Design review of an antibody Fv against a Chloroflexota NifU family protein

The target, a NifU family protein from Chloroflexota: MLMVTGNPIPKREMSKIPETATPPERMKALIETLNAYIAHYHGGSVEMVSFDGERLEVSLGGACEGCSLSEMTLQGWIKGTVQPFFPDLKEVVSAK

The starting Fv: VH: QVQLQQSGDDLVKPGASVKLSCKASGYTFTDFPIDWIKQRPGQGLEWIGRIIPKLGVAYYNEIFKGKATLTVDISSSTAYIQLSSLSSEDSAVYFCAREKEPPLGLAYWGQGTSVTVSS VL: DIQMTQSPASLSASVGETVTITCRTSGDVYIPLAWYQQKQGKSPQLLVYNIDNLADGVPSRFSGSGSVTQYTLKISSLQPEDFGNYYCQHITLFQSTFGGGTKVEIK

Structure prediction before any mutation:
């Protein structure tokens, strides 16, 4: 019998990238982690369009039929998840 | 019906370790994370962490790093929490819980396991 | 980390009254937030998810609202079975935080 163990991964290490990475590069890596989560549980997607340090623009795709996960909920969840790493972030918006 | 059945209560000595289980049924175990929550007598709820079986990772509340270790056994649909270096502050009820649809809220709760650390 | 401040810590009300419980967050975010009821000696039960959606089987006298940094659970026409503890919960991918709780006592 194989047991799957959850490795204790600090949240910083989940999104950790070279210290020379620019803020947009660091944000992109973090958004890719969020996308894996959303794709896995809801069949949707989130991709970074742009990030200037205060405004994050994302492209949102798909949504589970019949679930309560709205565009506003996704934007809030994304902001709440990334803001500890980017404390100057003011807004997350969706691109068409 | 989604059910989370937790292991029986434990009385343990300071400095020991304990491993609590949470057996899931009524759904595909690997499709959902399992959260663990601590509640000391007469106190509020404290989020310990979340394990995501399909991604092979766990996330922890910083104050529980080094104290709690979350694991799963996919073949038995069982999640575990191991608590190490027990002290009186670890005496509490420990719940496992699952969201209905992440990240919306914990709809399914185990019955809780009481851990008592006594000298 | 997002801090959660739940108020009041306790309240006492008569059957039929309307009560309001508030959670404030430290971040300026519109976030997924849930509310739970916990009776003495029992597991918590989800009341409201994603700010204002009632969980299955929850009476319509419960309602959630809020945005940005202030979130509210309202119990209209309080019933004897509503006494107990109430908790809010903020949820992100890497962490979750419960409010400190509110004890609701029936006069």
């Amino acid at each position: 019998m194989l047991m799957v163990t959850g490795n204790p991964i600090p949240k910083r290490e989940m999104s950790k990238i070279p210290e020379t990475a620019t803020p947009p590069e660091r944000m992109k890596a973090l958004i890719e982690t969020l996308n894996a989560y959303i794709a896995h549980y809801h069949g949707g997607s989130v991709e970074m369009v742009s990030f200037d340090g205060e405004r994050l623009e994302v492209s949102l795709g798909g949504a589970c039929e019949g679930c309560s996960l709205s565009e506003m909920t996704l934007q809030g969840w994304i902001k709440g998840t990334v803001q500890p790493f980017f404390p100057d972030l003011k807004e997350v918006v969706s691109a068409k | 019906q989604v059910q989370l059945q937790q292991s029986g209560d434990d009385l343990v000595k300071p400095g020991a370790s304990v491993k609590l289980s949470c057996k899931a049924s009524g759904y595909t175990f690997t499709d959902f994370p399992i959260d663990w929550i601590k509640q000391r007598p007469g106190q509020g709820l404290e989020w310990i962490g979340r394990i995501i079986p399909k991604l092979g990772v766990a996330y922890y509340n910083e104050i529980f790093k080094g104290k709690a270790t979350l694991t799963v056994d996919i073949s038995s649909s069982t999640a575990y929490i191991q608590l190490s270096s027990l002290s009186s502050e670890d005496s509490a009820v420990y719940f496992c819980a699952r969201e209905k649809e992440p990240p919306l809220g914990l709809a399914y709760w185990g019955q809780g396991t009481s851990v008592t650390v006594s000298s | 980390d997002i801090q959660m401040t739940q108020s009041p810590a306790s309240l006492s009300a008569s059957v039929g009254e309307t009560v309001t419980i508030t959670c404030r967050t430290s971040g300026d975010v519109y976030i997924p937030l849930a509310w739970y009821q916990q009776k003495q000696g029992k597991s918590p039960q989800l009341l409201v998810y994603n700010i204002d959606n009632l969980a299955d089987g929850v009476p319509s006298r419960f309602s959630g609202s809020g945005s940005v940094t202030q979130y509210t659970l309202k119990i209209s026409s309080l019933q004897p079975e509503d006494f107990g503890n109430y908790y809010c919960q903020h949820i992100t991918l890497f962490q979750s935080t419960f409010g400190g709780g509110t004890k609701v006592e029936i006069k």

The site lies mainly on two helical stretches of the target. One presents Tyr37, His40, Tyr41 and His42, chiefly to the heavy chain. The other runs from Met72 to Phe85 and mostly faces the light chain, with both chains meeting at target Trp77. Target Leu69, in a neighbouring loop, lies against CDR-H3.

Numbering is sequential along each chain. All structures and binding changes are computed predictions, unconfirmed by measurement. Each design is made from the best one so far, called the parent.

The first design carries heavy-chain p.Pro102His in CDR-H3. The proline rests against target Tyr37 and Tyr41, and its backbone hydrogen-bonds to target His42. The substitution is predicted to make the binder inferior to the parent. No reliable pose emerges, but a polar ring may be a poor replacement for compact, nonpolar proline among these aromatics.

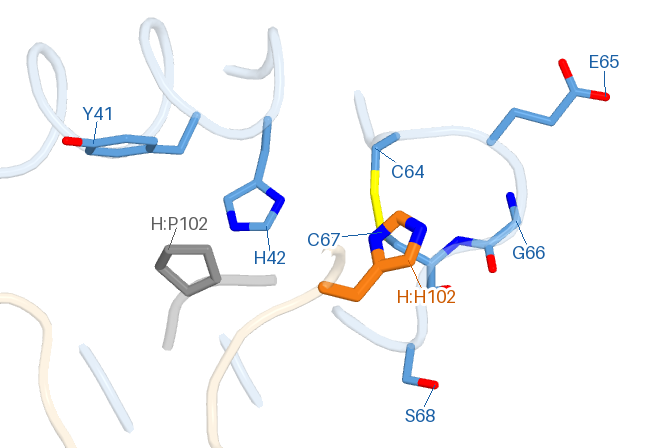
Heavy-chain p.Pro102His overlaid on the parent's pose, with the old side chain gray, the new one orange and target residues, including Tyr41 and His42, blue. Throughout, dashed lines are the polar contacts of just the one model drawn; a bond that most other predictions lack is treated as absent in the text.

Next, heavy-chain p.Pro103Thr/light-chain p.Ile31His replaces a CDR-H3 proline lying against target Leu69 and Trp77 and a CDR-L1 isoleucine that grazes target Gly76. Against the parent, this design ranks far lower for predicted binding. Its placement is uncertain. Both substitutions add polarity near a hydrophobic surface, and either could be responsible.

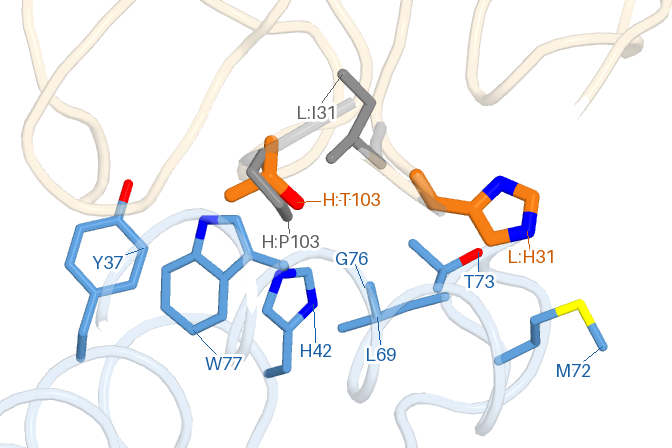
Heavy-chain p.Pro103Thr/light-chain p.Ile31His overlaid on the parent's pose, near target Leu69, Gly76 and Trp77.

Heavy-chain p.Phe32Trp enlarges a CDR-H1 residue that only brushes target Tyr41. The interface is expected to become neither stronger nor weaker. The tryptophan packs against Tyr41 in a shifted pose, heavy-chain Val57 reaches target Pro10, and light-chain Asp28 trades its backbone hydrogen bond to target Lys79 for a salt bridge. Heavy-chain Ile52 loses Tyr41, however, so gains and losses may cancel. The parent stays.

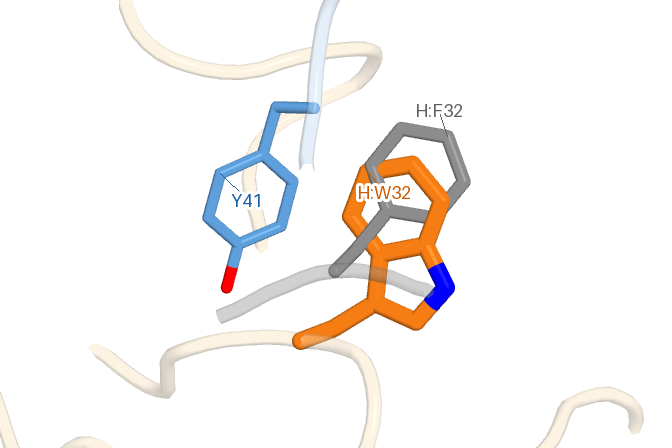
Heavy-chain p.Phe32Trp beside target Tyr41.

Heavy-chain p.Pro102Phe/light-chain p.Gln95Asn changes the proline against target Tyr37 and Tyr41, along with a CDR-L3 glutamine in marginal contact with target Lys11. In predicted binding, the pair leaves the binder on par with the parent, and it is not kept. The pose shifts, and the phenylalanine contacts target Tyr37 and Trp77 while preserving the backbone bond to His42. Aromatic packing plausibly makes up for the lost proline.

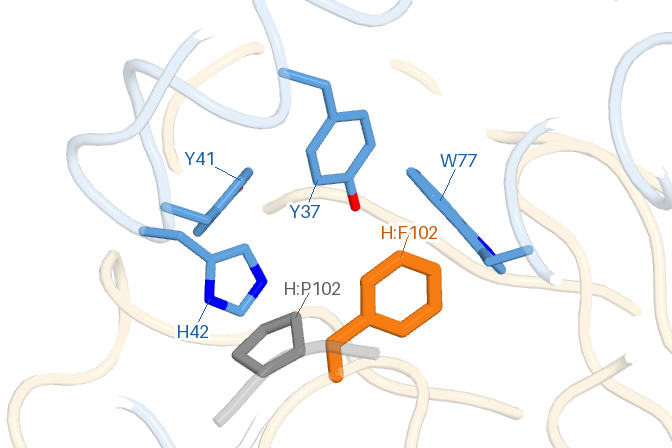
Heavy-chain p.Pro102Phe among target Tyr37, Tyr41, His42 and Trp77.

Heavy-chain p.Glu101Arg/p.Pro102Lys alters the same proline and the adjacent glutamate, which leans on target His42. Benchmarked against the parent, the variant ranks far lower for computed binding. It has no dependable pose. Two long, positively charged side chains may be hard to accommodate on this aromatic patch, though their effects cannot be separated.

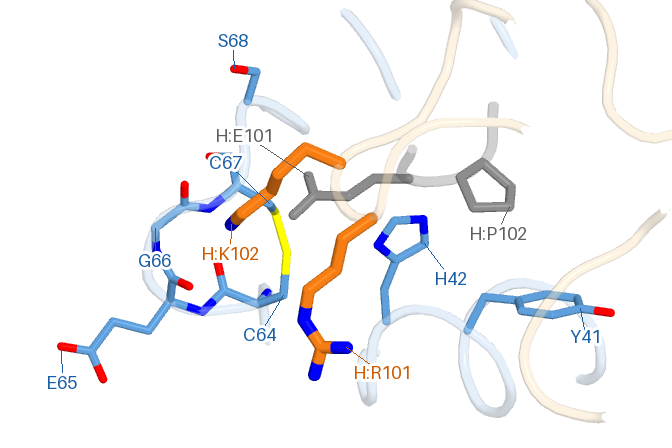
Heavy-chain p.Glu101Arg/p.Pro102Lys overlaid on the parent's pose, near target Tyr41, His42 and Cys64 through Ser68.

Heavy-chain p.Pro103Trp puts a large aromatic in place of the proline touching target Leu69 and Trp77. The interface is predicted to become much weaker. New contacts cannot be assigned with confidence. The indole may be too bulky for the space, and the loop also loses proline's backbone restraint.

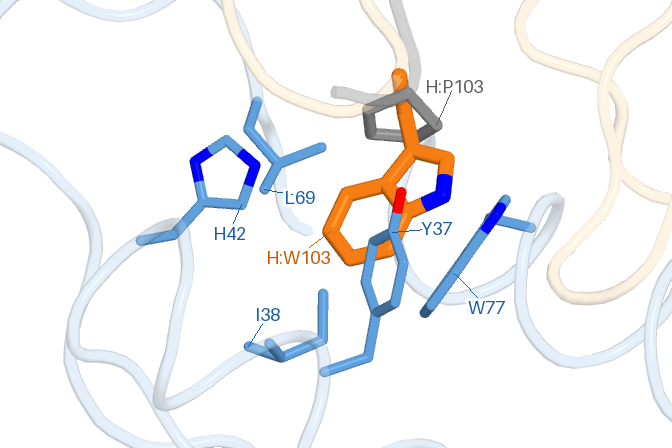
Heavy-chain p.Pro103Trp overlaid on the parent's pose, near target Tyr37, Leu69 and Trp77.

In CDR-H2, heavy-chain p.Gly56Arg replaces a glycine that skims target Thr5 and Gly6. The substitution is predicted to make the binder superior, and this design becomes the parent. The arginine itself finds no stable partner. As the pose shifts, heavy-chain Asp31 gains a backbone hydrogen bond to target His40 and light-chain Leu93 packs against target Thr81, while heavy-chain Ile52 loses target Tyr41 and light-chain Asp28 loses its bond to target Lys79. The benefit seems indirect, perhaps from replacing a flexible glycine.

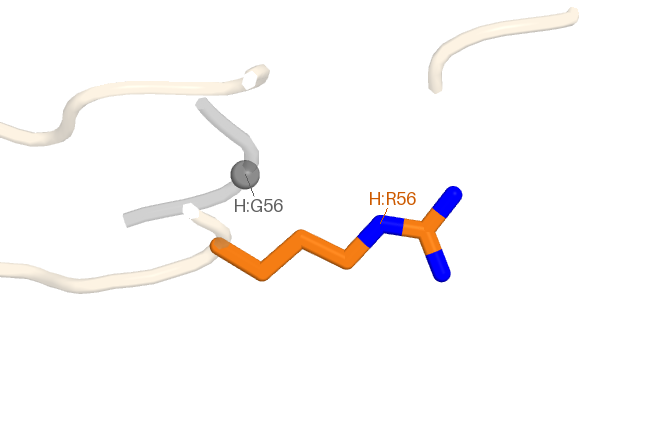
Heavy-chain p.Gly56Arg, with no target residue close enough to be drawn.

Heavy-chain p.Lys54Asn shortens a CDR-H2 side chain that lies against target His40. The design ranks about equally with the parent for predicted binding and is set aside. In a shifted pose, the asparagine holds no lasting contact and heavy-chain Asp31 loses its bond to His40. This suggests that neither contact with that histidine is essential.

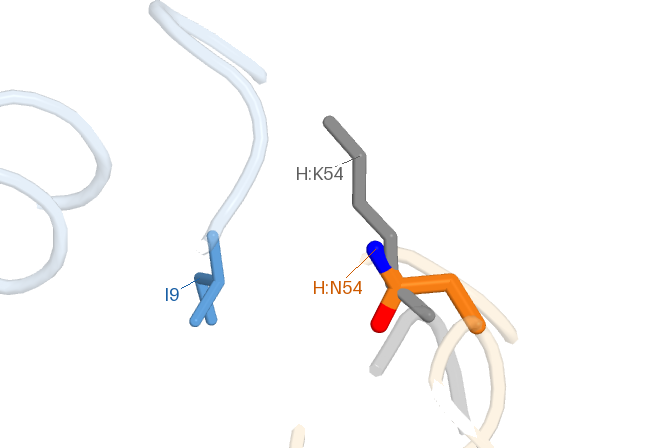
Heavy-chain p.Lys54Asn near target Ile9, with the parent overlaid on the new pose.

Light-chain p.Pro32Met changes a CDR-L1 proline that, in this parent, sits against target Thr73 and Trp77. The modelled interface becomes much weaker. No trustworthy pose results. Methionine is also hydrophobic, so proline's compact shape or rigidity is probably what matters against this helix.

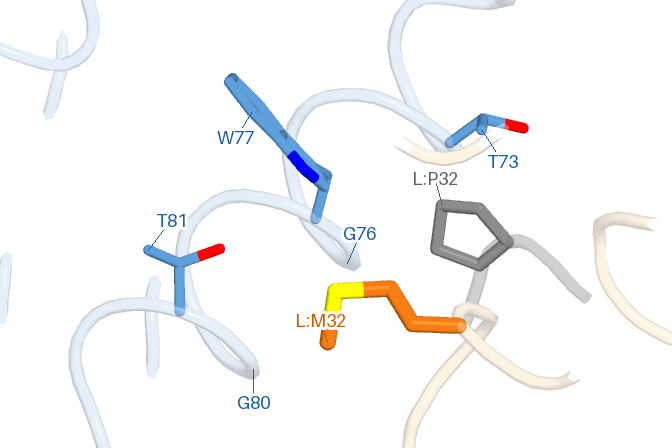
Light-chain p.Pro32Met near target Thr73, Gly76 and Trp77.

Heavy-chain p.Pro103Ala trims the proline on target Leu69 and Trp77 to a methyl side chain. The resulting binder is predicted to be far inferior to the parent. Its pose is unresolved. Since a small residue fares as badly as tryptophan, crowding alone seems unlikely to explain this position's sensitivity.

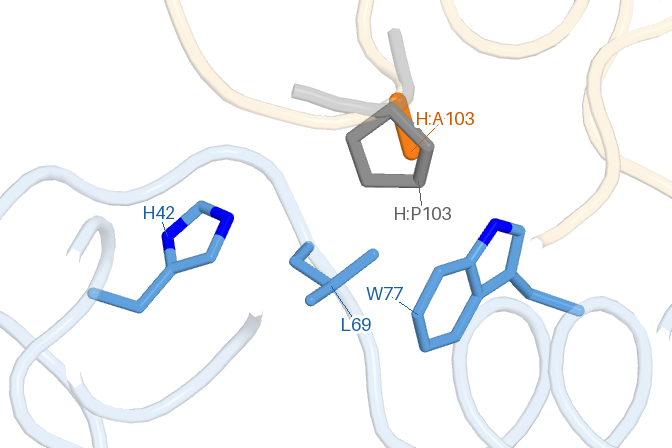
Heavy-chain p.Pro103Ala overlaid on the parent's pose, near target His42, Leu69 and Trp77.

Heavy-chain p.Pro103Val offers target Leu69 and Trp77 a side chain closer in size to the proline they touch. Compared with the parent, it ranks lower for predicted binding. The pose is again uncertain, but the loss is milder than with alanine or tryptophan. Valine may supply some of the packing without reproducing the ring's hold on the backbone.

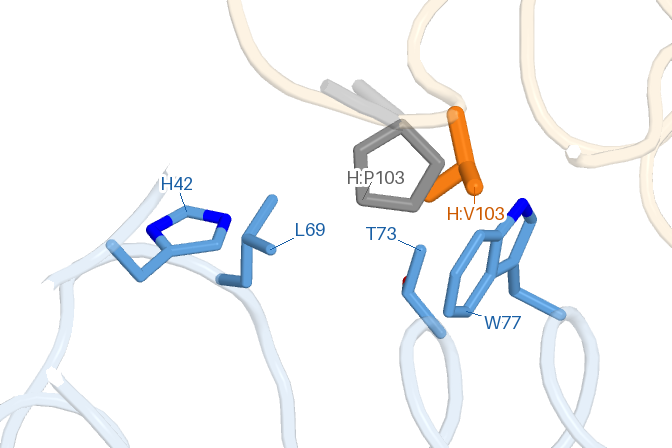
Heavy-chain p.Pro103Val near target His42, Leu69, Thr73 and Trp77.

Heavy-chain p.Pro102Ile returns to the proline that contacts target Tyr37, Tyr41 and His42. Under this substitution, the interface is expected to weaken. There is no reliable pose to explain why, but hydrophobicity alone appears insufficient here.

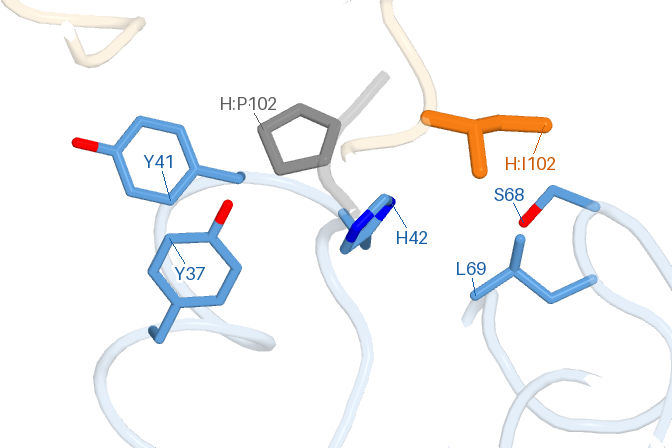
Heavy-chain p.Pro102Ile near target Tyr37, Tyr41 and His42.

Heavy-chain p.Ala58Ile/p.Pro102Met changes that proline together with a CDR-H2 alanine that has no regular target contact. The pair is predicted to make the binder inferior to the parent. The isoleucine remains unengaged, while the methionine touches target Tyr37, His42 and Trp77 but lacks the backbone bond to His42. Heavy-chain Asp31 also loses its bond to target His40, and light-chain Leu93 its packing against target Thr81. The missing His42 bond, which phenylalanine preserves, may contribute, although neither substitution is tested alone.

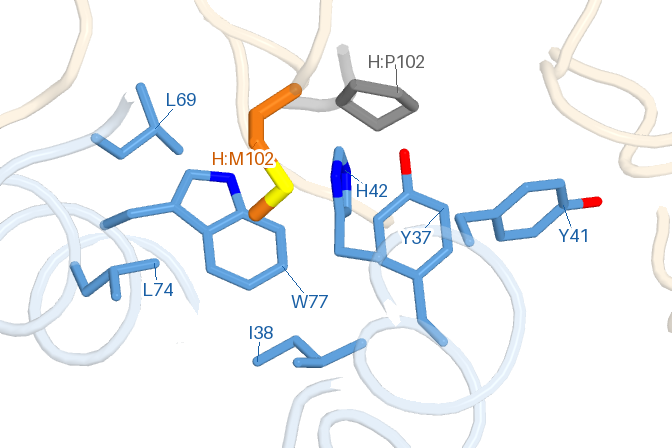
Heavy-chain p.Pro102Met among target Tyr37, His42 and Trp77.

Light-chain p.Ile31Pro replaces the CDR-L1 isoleucine that just reaches target Gly76. The design ranks higher for predicted binding and becomes the parent. The proline only grazes target Thr73 and Gly76. The pose shifts, costing heavy-chain Asp31 its bond to target His40 and light-chain Val29 its contact with target Lys79. These contacts do not explain the gain; consecutive prolines at 31 and 32 may hold the loop in a suitable shape.

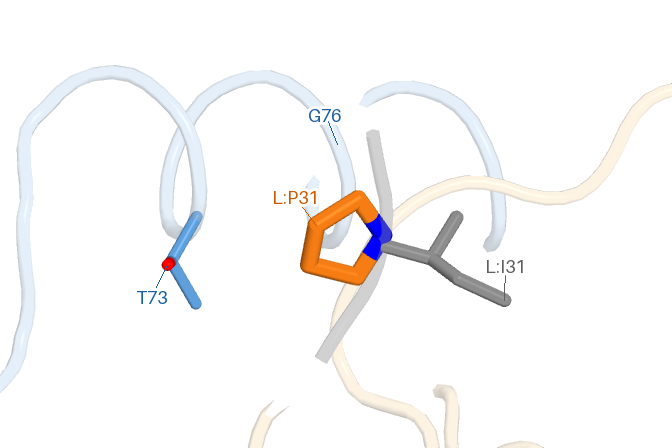
Light-chain p.Ile31Pro beside target Thr73 and Gly76.

Heavy-chain p.Pro53Ile/p.Lys54Asn changes a CDR-H2 proline with no persistent target contact and the lysine against target His40. The interface is predicted to strengthen, and both substitutions are carried forward. Asn54 now packs against His40 and hydrogen-bonds to it and to target Tyr41. Ile53 makes no stable contact, and heavy-chain Tyr59 loses target Ile9. Because the asparagine alone is neutral in an earlier parent, replacing Pro53 may let the loop present it better, though the intervening light-chain substitution could also matter.

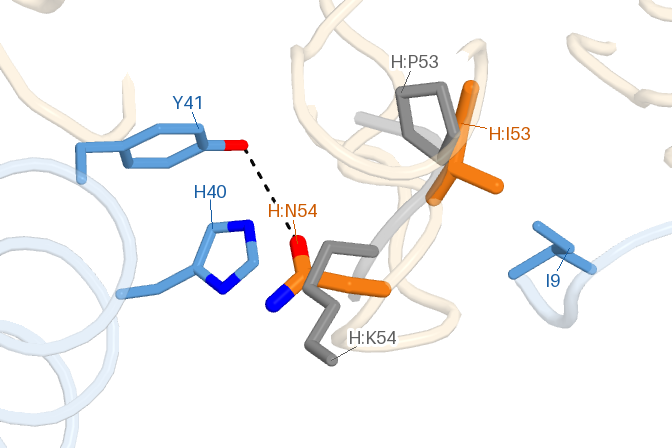
Heavy-chain p.Pro53Ile/p.Lys54Asn near target Ile9, His40 and Tyr41.

Light-chain p.Pro31Glu alters a proline that now packs against target Thr73 and shares a backbone-to-backbone hydrogen bond with target Trp77. In predicted binding, this design is far inferior to the parent. The glutamate keeps only glancing contact with target Gly76 and Trp77. Lost loop restraint and a charge near a largely nonpolar surface are both plausible causes.

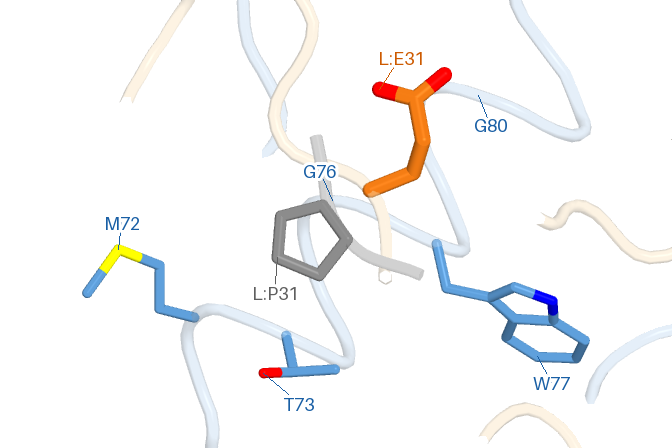
Light-chain p.Pro31Glu near target Thr73, Gly76 and Trp77.

Heavy-chain p.Ile52Leu moves the branch point of a CDR-H2 side chain resting on target Tyr37. Benchmarked against the parent, the variant ranks higher for computed binding and is kept. Leucine retains the Tyr37 contact, heavy-chain Leu55 gains target His40 and light-chain Val29 regains target Lys79, while heavy-chain Asn54 loses its bond to target Tyr41. The different branching may let the surrounding loops settle more comfortably.

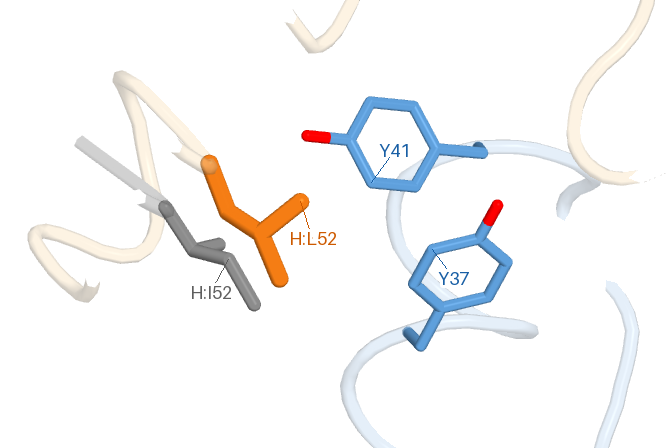
Heavy-chain p.Ile52Leu beside target Tyr37 and Tyr41.

Light-chain p.Gln95Asn shortens a CDR-L3 glutamine that has no consistent target contact in this parent. The interface is expected to become neither stronger nor weaker, so the parent stays. The asparagine is equally unengaged, which probably explains the indifference.

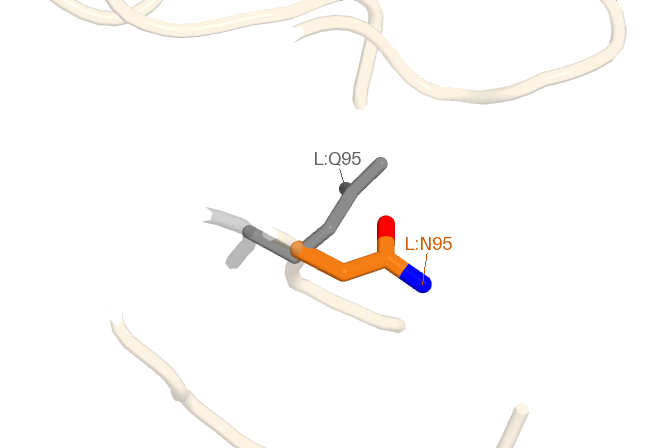
Light-chain p.Gln95Asn, with no target residue near enough to be shown.

The best design overall carries heavy-chain p.Ile52Leu/p.Pro53Ile/p.Lys54Asn/p.Gly56Arg and light-chain p.Ile31Pro. It ranks far above the start for predicted binding, and its interface is modelled with confidence.

Its sequence: VH: QVQLQQSGDDLVKPGASVKLSCKASGYTFTDFPIDWIKQRPGQGLEWIGRILINLRVAYYNEIFKGKATLTVDISSSTAYIQLSSLSSEDSAVYFCAREKEPPLGLAYWGQGTSVTVSS VL: DIQMTQSPASLSASVGETVTITCRTSGDVYPPLAWYQQKQGKSPQLLVYNIDNLADGVPSRFSGSGSVTQYTLKISSLQPEDFGNYYCQHITLFQSTFGGGTKVEIK

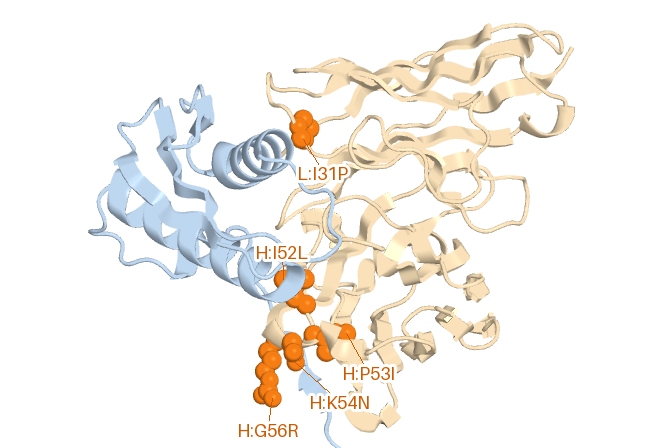
The whole final complex, with the target pale blue, the binder pale orange and side chains that differ from the start as orange spheres.

The predictions favor a binder that covers target Tyr37, Leu69 and Trp77 with compact, nonpolar residues on restrained loops. Heavy-chain 103 and light-chain 31 and 32 each prefer proline to every alternative tried. Heavy-chain 102 also suits proline, with phenylalanine tolerated in one paired design; both keep the backbone bond to target His42. In CDR-H2, the favored combination is Leu52 against target Tyr37, Ile53 paired with a small polar Asn54 at target His40, and arginine in place of glycine at 56, which touches target Val4 in the final model.

Other modelled contacts are untested by substitution and seem sensible to preserve. Hydrophobic light-chain Leu93 and Phe94 bridge the two helical stretches, from target Leu30 and Thr33 across to Thr81 and Phe85. Light-chain Asn50 hydrogen-bonds to target Thr73, heavy-chain Leu104 covers target Leu69, and heavy-chain framework residues 71 to 75 run along the target's N-terminus, pairing backbones with Leu2 and Val4.

The predictions argue against giving up the prolines that face the target, whether for smaller, more flexible or charged residues, and against extra bulk at heavy-chain 103. They favor leaving that core intact and adjusting the loop positions around it.